# Designing a minibinder against a cyanobacterial DUF2267 protein

The starting design is a 65-residue helical minibinder that lies against a largely helical surface of a DUF2267 domain-containing protein from Cyanophyceae. All structures and outcomes described here come from computation, and none has been measured.

Target sequence: MADPQELSAQFLTREESIKVDAALLTSQDKFVTRLALYALKSLKQIAQETGAPIENITPQQLSAWIEKDETFKQEIENDATFEDFFTRLVISSLNPLKQVSQAANLPIEDLTVEQVIAWFEKQAKLK

Starting binder: QSEEYYSEKELKKLLKSMEKVGESFAEKNGLSKEEKEEIIKEMKKHPKKFKKLMKLFMGEEEEEQ

Folding the sequences together gives this model.
Amino acid sequence: MADPQELSAQFLTREESIKVDAALLTSQDKFVTRLALYALKSLKQIAQETGAPIENITPQQLSAWIEKDETFKQEIENDATFEDFFTRLVISSLNPLKQVSQAANLPIEDLTVEQVIAWFEKQAKLK
Amino acid sequence: QSEEYYSEKELKKLLKSMEKVGESFAEKNGLSKEEKEEIIKEMKKHPKKFKKLMKLFMGEEEEEQ
């Protein structure tokens, strides 16, 4: 029987978080990387539920998905202005995901956590 | 036990952290200077919520002098 350990109130899984923590990135770059991974996870889930290509997912669909997120719902409540802000950050993260997709020659839905992290590490090194 | 609001020093550190995050975010996401400034401005309107957002993504993040 699985041990009912206390689950952290986080947007990413423990495995995903461990991979980001191991990356050669500053704290601010790790935050930005985690936003991109959350966006990827959210997009894959929305695409799976709706059957729509990730490129066709609207900001409204992302916003609605974020509002349903148990972590967000419980921790970041009832502030439409801040919710809009967070949604814009997640939508903006499509930009680096598209670049990772192009570099890997894979559609966004096929990207791995490792591929996204490696891209951010490469960008940090090049600058 | 009541939670106190941030000291002036702690608020300055948080605002500086927001600027670093905003600059990193804009760089990595290919945002214009105007878009970067809008994001940083919005973060500064909601310092407690932004700090909570960081904790939800990063776990506990502390900076010590």

Binder helix 1 runs past the target's Q28, D29, V32 and S92, while helix 2 rests on the target's F85 and L89. Helix 3 faces an aromatic patch formed by the target's F11, F31, F82 and F86. Each variant is compared with the parent, the best design up to that point. Replacements always refer to the binder.

## Variant 1: F25Y + L53R

Binder F25, in helix 1, touches the target's V32, L35, L89 and S92. Binder L53, in helix 3, sits among the target's F11, F31, I76, F82 and F86.

The pair is predicted to be severely damaging and is dropped. No reliable binding arrangement emerges. Putting a hydroxyl and a charge into mostly nonpolar sites is probably costly, though their effects cannot be separated.

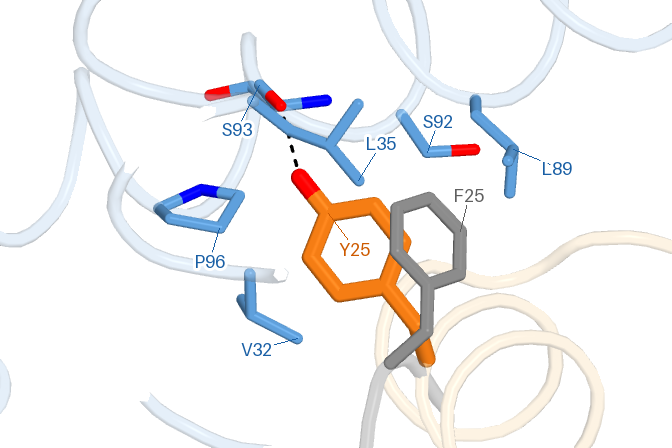
F25Y near the target's V32, L35, L89 and S92, with the old side chain gray, the new one orange and target residues blue. Here and below, any dashes link polar atoms that lie close in one sampled model; only those that persist from model to model count as bonds in the text.

## Variant 2: H46Y + E62F

Binder H46, in the loop before helix 3, touches target F82. Binder E62, in helix 4, has no lasting target contact.

Predicted binding is stronger, and this variant becomes the parent. Y46 reaches both T81 and F82 on the target, while F62 still has no steady partner. Elsewhere, binder E42 gains a salt bridge to target R88. The larger ring at 46 plausibly covers more surface, but neither replacement is tested alone.

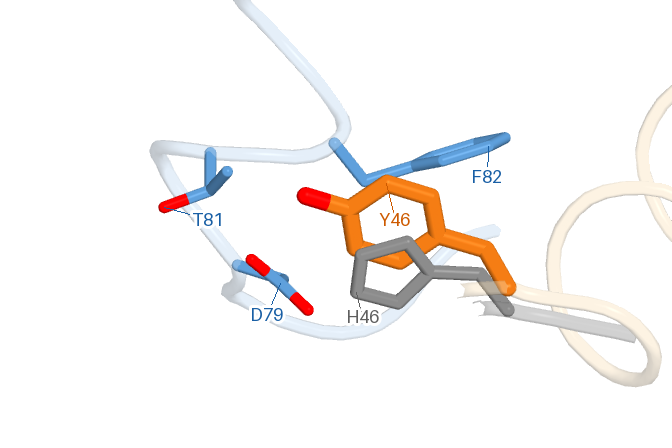
H46Y beside the target's D79, T81 and F82.

## Variant 3: E61D

Binder E61, in helix 4, makes no consistent contact with the target.

Shortening it is predicted to be tolerated, with no clear gain, so the parent stays. D61 lies near the like charge of target D21 and finds no favorable partner.

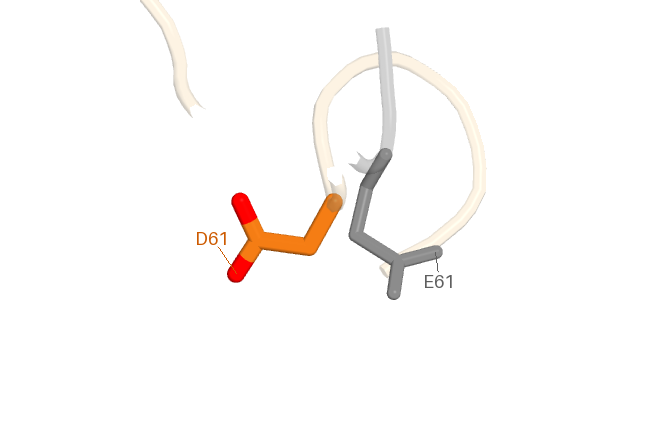
E61D, with no target residue close enough to be drawn.

## Variant 4: L53K

In this parent, binder L53 is surrounded by the target's F31, F72, F82 and F86.

With lysine, predicted binding is far weaker, and leucine is kept. K53 forms a salt bridge with target E83 and a hydrogen bond to the backbone of target F72, but loses target F31. These polar bonds probably cannot repay the cost of moving a charge from water into an aromatic pocket.

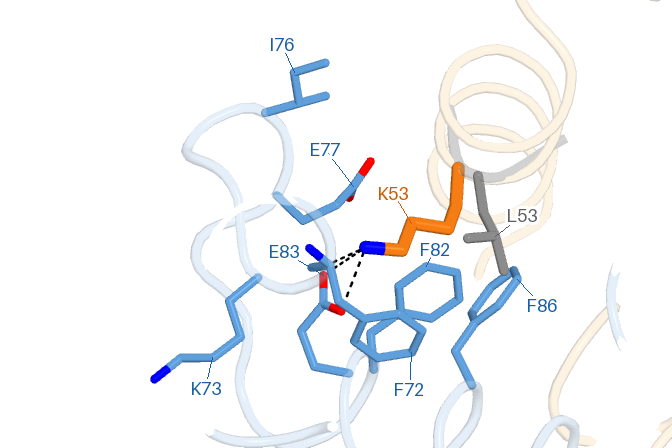
L53K among the target's F72, E83, F82 and F86.

## Variant 5: F25Q + L53F

Binder F25 contacts the target's V32, L35, L89 and S92, and binder L53 occupies its phenylalanine-lined pocket.

This combination is predicted to be highly damaging, leaving the parent in place. The model cannot settle on a dependable complex. Glutamine may be too polar at 25, or phenylalanine too bulky at 53, or both.

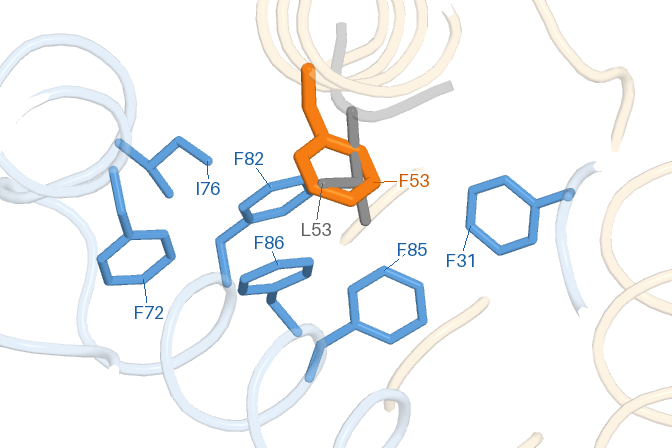
L53F among the target's F31, F72, F82 and F86.

## Variant 6: K20E

Binder K20, in helix 1, lies against target Q28.

Reversing the charge leaves predicted binding essentially unchanged, and the replacement is not adopted. E20 still touches target Q28, a neutral partner that presumably accepts either charge. The salt bridge from binder E42 to target R88 disappears without evident cost.

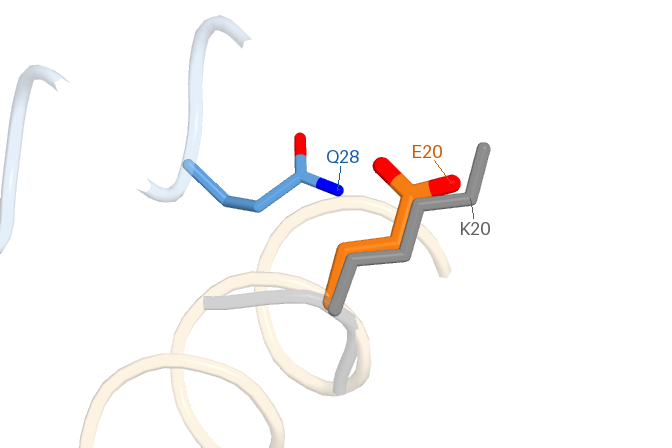
K20E next to target Q28.

## Variant 7: F50Y + F57L

Both residues belong to binder helix 3. F50 touches the target's F31, F82 and F85. F57 spans the target's F11, F31, R34, L35, Y38 and F86, and its backbone hydrogen-bonds to target R34.

Predicted binding weakens, so both phenylalanines stay. Y50 only grazes target F82. L57 keeps the hydrogen bond but otherwise reaches just the target's F11, F31 and L35. Reduced nonpolar contact at either position could explain the loss.

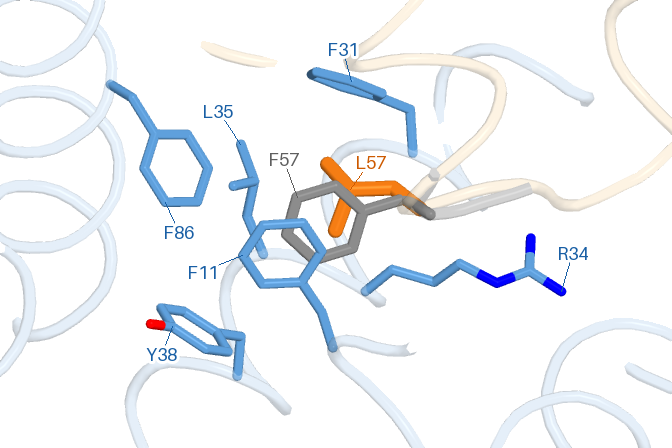
F57L facing the target's F11, F31, R34, L35, Y38 and F86.

## Variant 8: N29S + E42R

Binder N29, in helix 1, touches target P96 and hydrogen-bonds with the target's S92, S93 and N95. Binder E42, in helix 2, lies against target F85 and pairs with target R88.

The replacements are predicted to be damaging and are discarded. S29 retains only the backbone hydrogen bond to target N95. R42 still touches target F85 but cannot form the salt bridge. Serine's short reach and arginine's positive charge are both plausible causes.

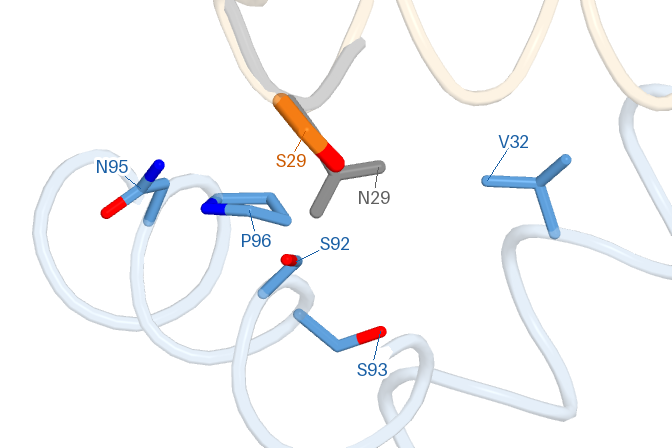
N29S near the target's S92, S93, N95 and P96.

## Variant 9: F57I

Binder F57 contacts six target residues, including R34 and Y38.

Isoleucine gives weaker predicted binding, and the parent stands. I57 keeps most of those neighbors but loses target Y38 and the backbone hydrogen bond to target R34. As with leucine, a smaller branched side chain seems to fill this broad site less well than a flat ring.

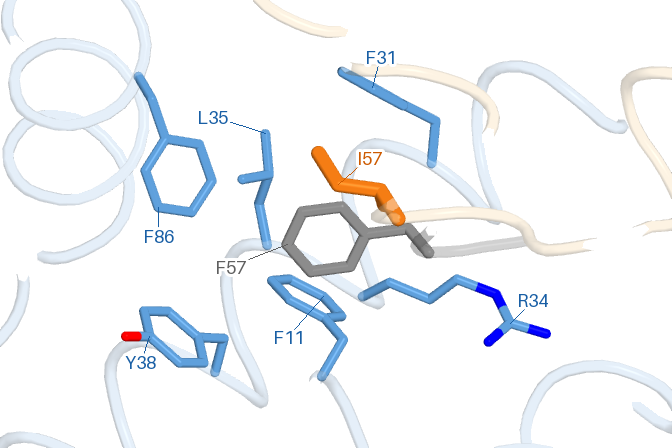
F57I among the target's F11, F31, R34, L35, Y38 and F86.

## Variant 10: E27D + L31F + L56D

Binder E27, in helix 1, forms a salt bridge with target K127, and binder loop residue L31 brushes target S92. Binder L56, in helix 3, touches the target's F11, T71 and E75.

Together these are predicted to be very damaging, and none is kept. D27 loses the salt bridge, while F31 on the binder meets target S92 more fully. D56 gives up target F11 and sits near the negative charge of target E75. That repulsion is a likely contributor, although it is not isolated.

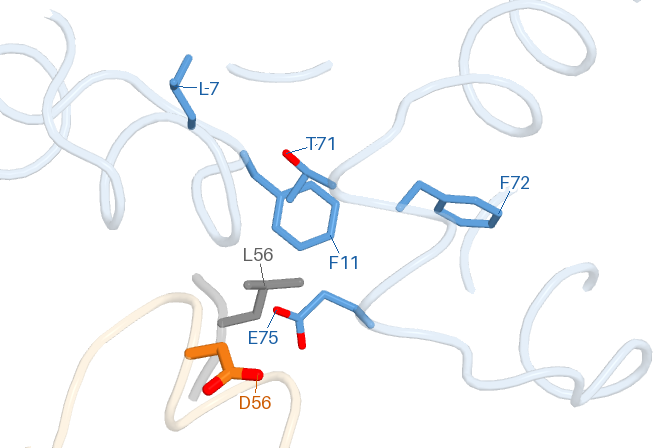
L56D near the target's F11, T71 and E75.

## Variant 11: I39L + K49S + E60P

Binder I39, in helix 2, touches the target's F85 and L89. Binder K49, in helix 3, contacts the target's I76, D79 and F82 and pairs with target E77. Binder E60, in helix 4, has no steady partner.

The set is predicted to be advantageous and becomes the new parent. L39 keeps only target F85, S49 keeps only target F82, and P60 lightly contacts target D21. Meanwhile, binder Y46 gains target F85, and binder L53 and L56 gain target I76. The replaced residues' own contacts do not explain the improvement; helix 3 may simply seat better.

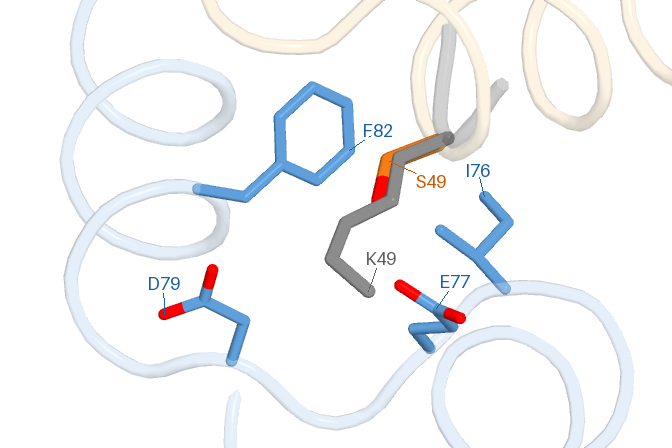
K49S beside the target's I76, E77, D79 and F82.

## Variant 12: Q65H

Q65, the binder's last residue, makes no stable contact with the target.

Histidine is predicted to be tolerated but brings no benefit, so the parent is retained. H65 likewise finds no partner, which probably explains the indifference.

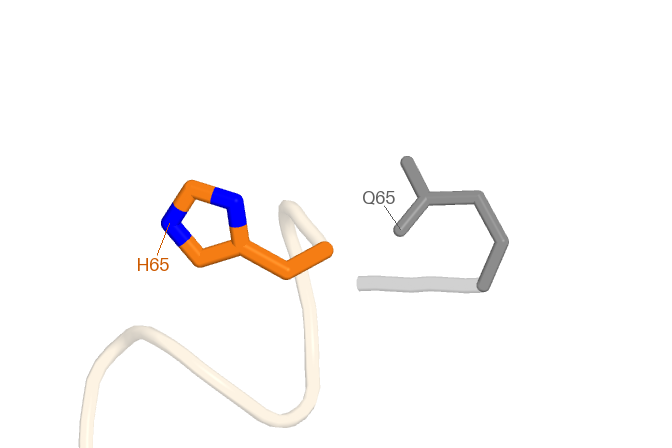
Q65H, with the old binder laid onto the new pose and no target residue near enough to draw.

## Variant 13: E42A + K48E

Binder E42 touches target F85 and pairs with target R88. Binder K48, in helix 3, just reaches target E77.

Predicted binding is weaker, and both replacements are set aside. A42 keeps target F85 without the salt bridge, and E48 has no lasting contact. Both changes look electrostatically unfavorable, but the bridge vanishes harmlessly in variant 6, so its loss may not be the whole reason.

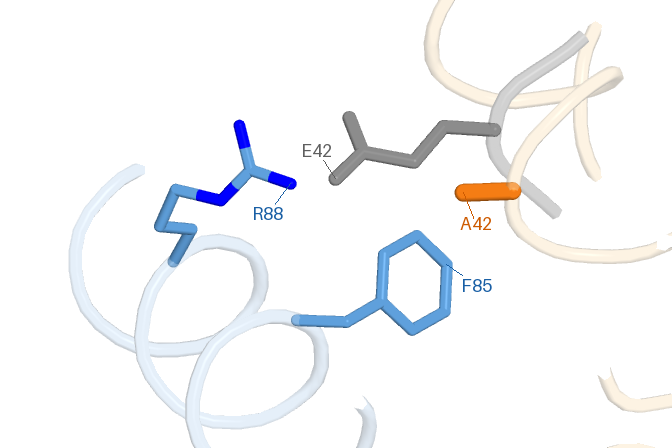
E42A beside the target's F85 and R88.

## Variant 14: E61D

In the current parent, binder E61 touches target K30 and forms a salt bridge with it.

Here aspartate is predicted to be advantageous, and the variant becomes the parent. D61 preserves the bridge and adds contact with target S27. The same replacement is neutral in variant 3, where position 61 lacks this partner. The intervening replacements, perhaps neighboring P60, apparently place it where a shorter acid fits well.

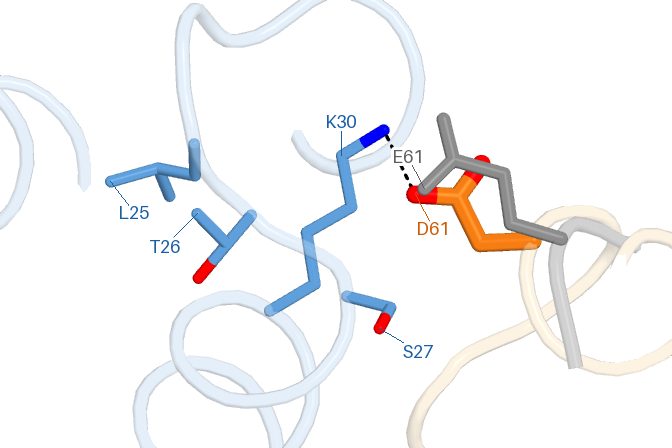
E61D near the target's S27 and K30.

## Variant 15: K20E + L56I

Binder K20 touches target Q28, and binder L56 touches the target's F11 and E75.

Predicted binding stays about level, and the parent is kept. E20 and I56 retain the same partners, suggesting that isoleucine supplies enough nonpolar surface at 56. Binder F57 loses target Y38, so that contact alone seems dispensable.

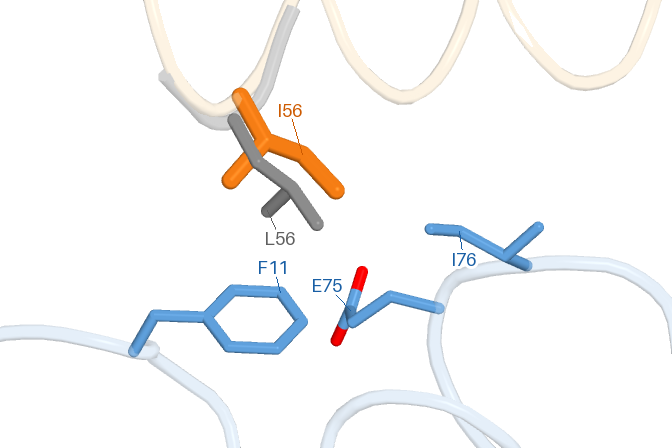
L56I near the target's F11, E75 and I76.

## Variant 16: K28S

Binder K28, in helix 1, forms a salt bridge with target D29 and extends along the target's V32, F120 and Q123. It also lies near the like charge of target K127.

Serine is predicted to be damaging and is not carried forward. S28 touches only target F120. Lysine's long hydrocarbon stem and charged tip probably contribute more than the nearby repulsion costs.

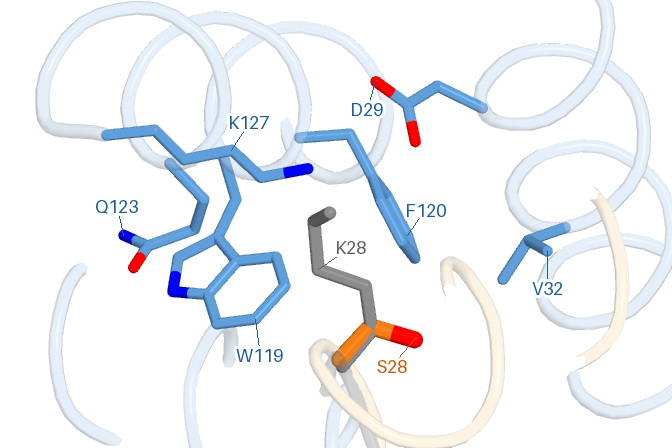
K28S among the target's D29, V32, F120, Q123 and K127.

## The final design

The best design is variant 14, carrying I39L + H46Y + K49S + E60P + E61D + E62F. Its predicted binding is far stronger than that of the start, and its interface is modelled with confidence.

Final binder: QSEEYYSEKELKKLLKSMEKVGESFAEKNGLSKEEKEELIKEMKKYPKSFKKLMKLFMGPDFEEQ

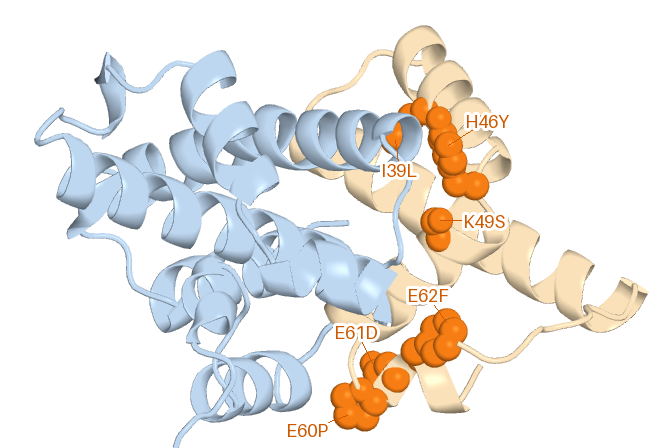
The final complex, with the target pale blue, the binder pale orange and side chains that differ from the start as orange spheres.

## What this target wants from a binder

The predictions favor a nonpolar core against the target's aromatic patch, with leucine at binder position 53 and phenylalanine at 57. They are also consistent with keeping binder F25 and F50, although these are changed only in combinations. Position 56 accepts leucine or isoleucine, and binder Y46 covers the target's T81, F82 and F85.

Around that core, the predictions favor a long, positive side chain at binder 28 for target D29 and a short acid at 61, provided it can reach target K30. With less certainty, they support binder N29 for hydrogen bonding near target S92, and binder E27 and E42 opposite the target's K127 and R88. Binder positions 20 and 65 appear permissive.

They argue against a positive charge at binder 53, even one that gains a salt bridge, against shrinking 28 or 57, and probably against an acid at 56 beside target E75.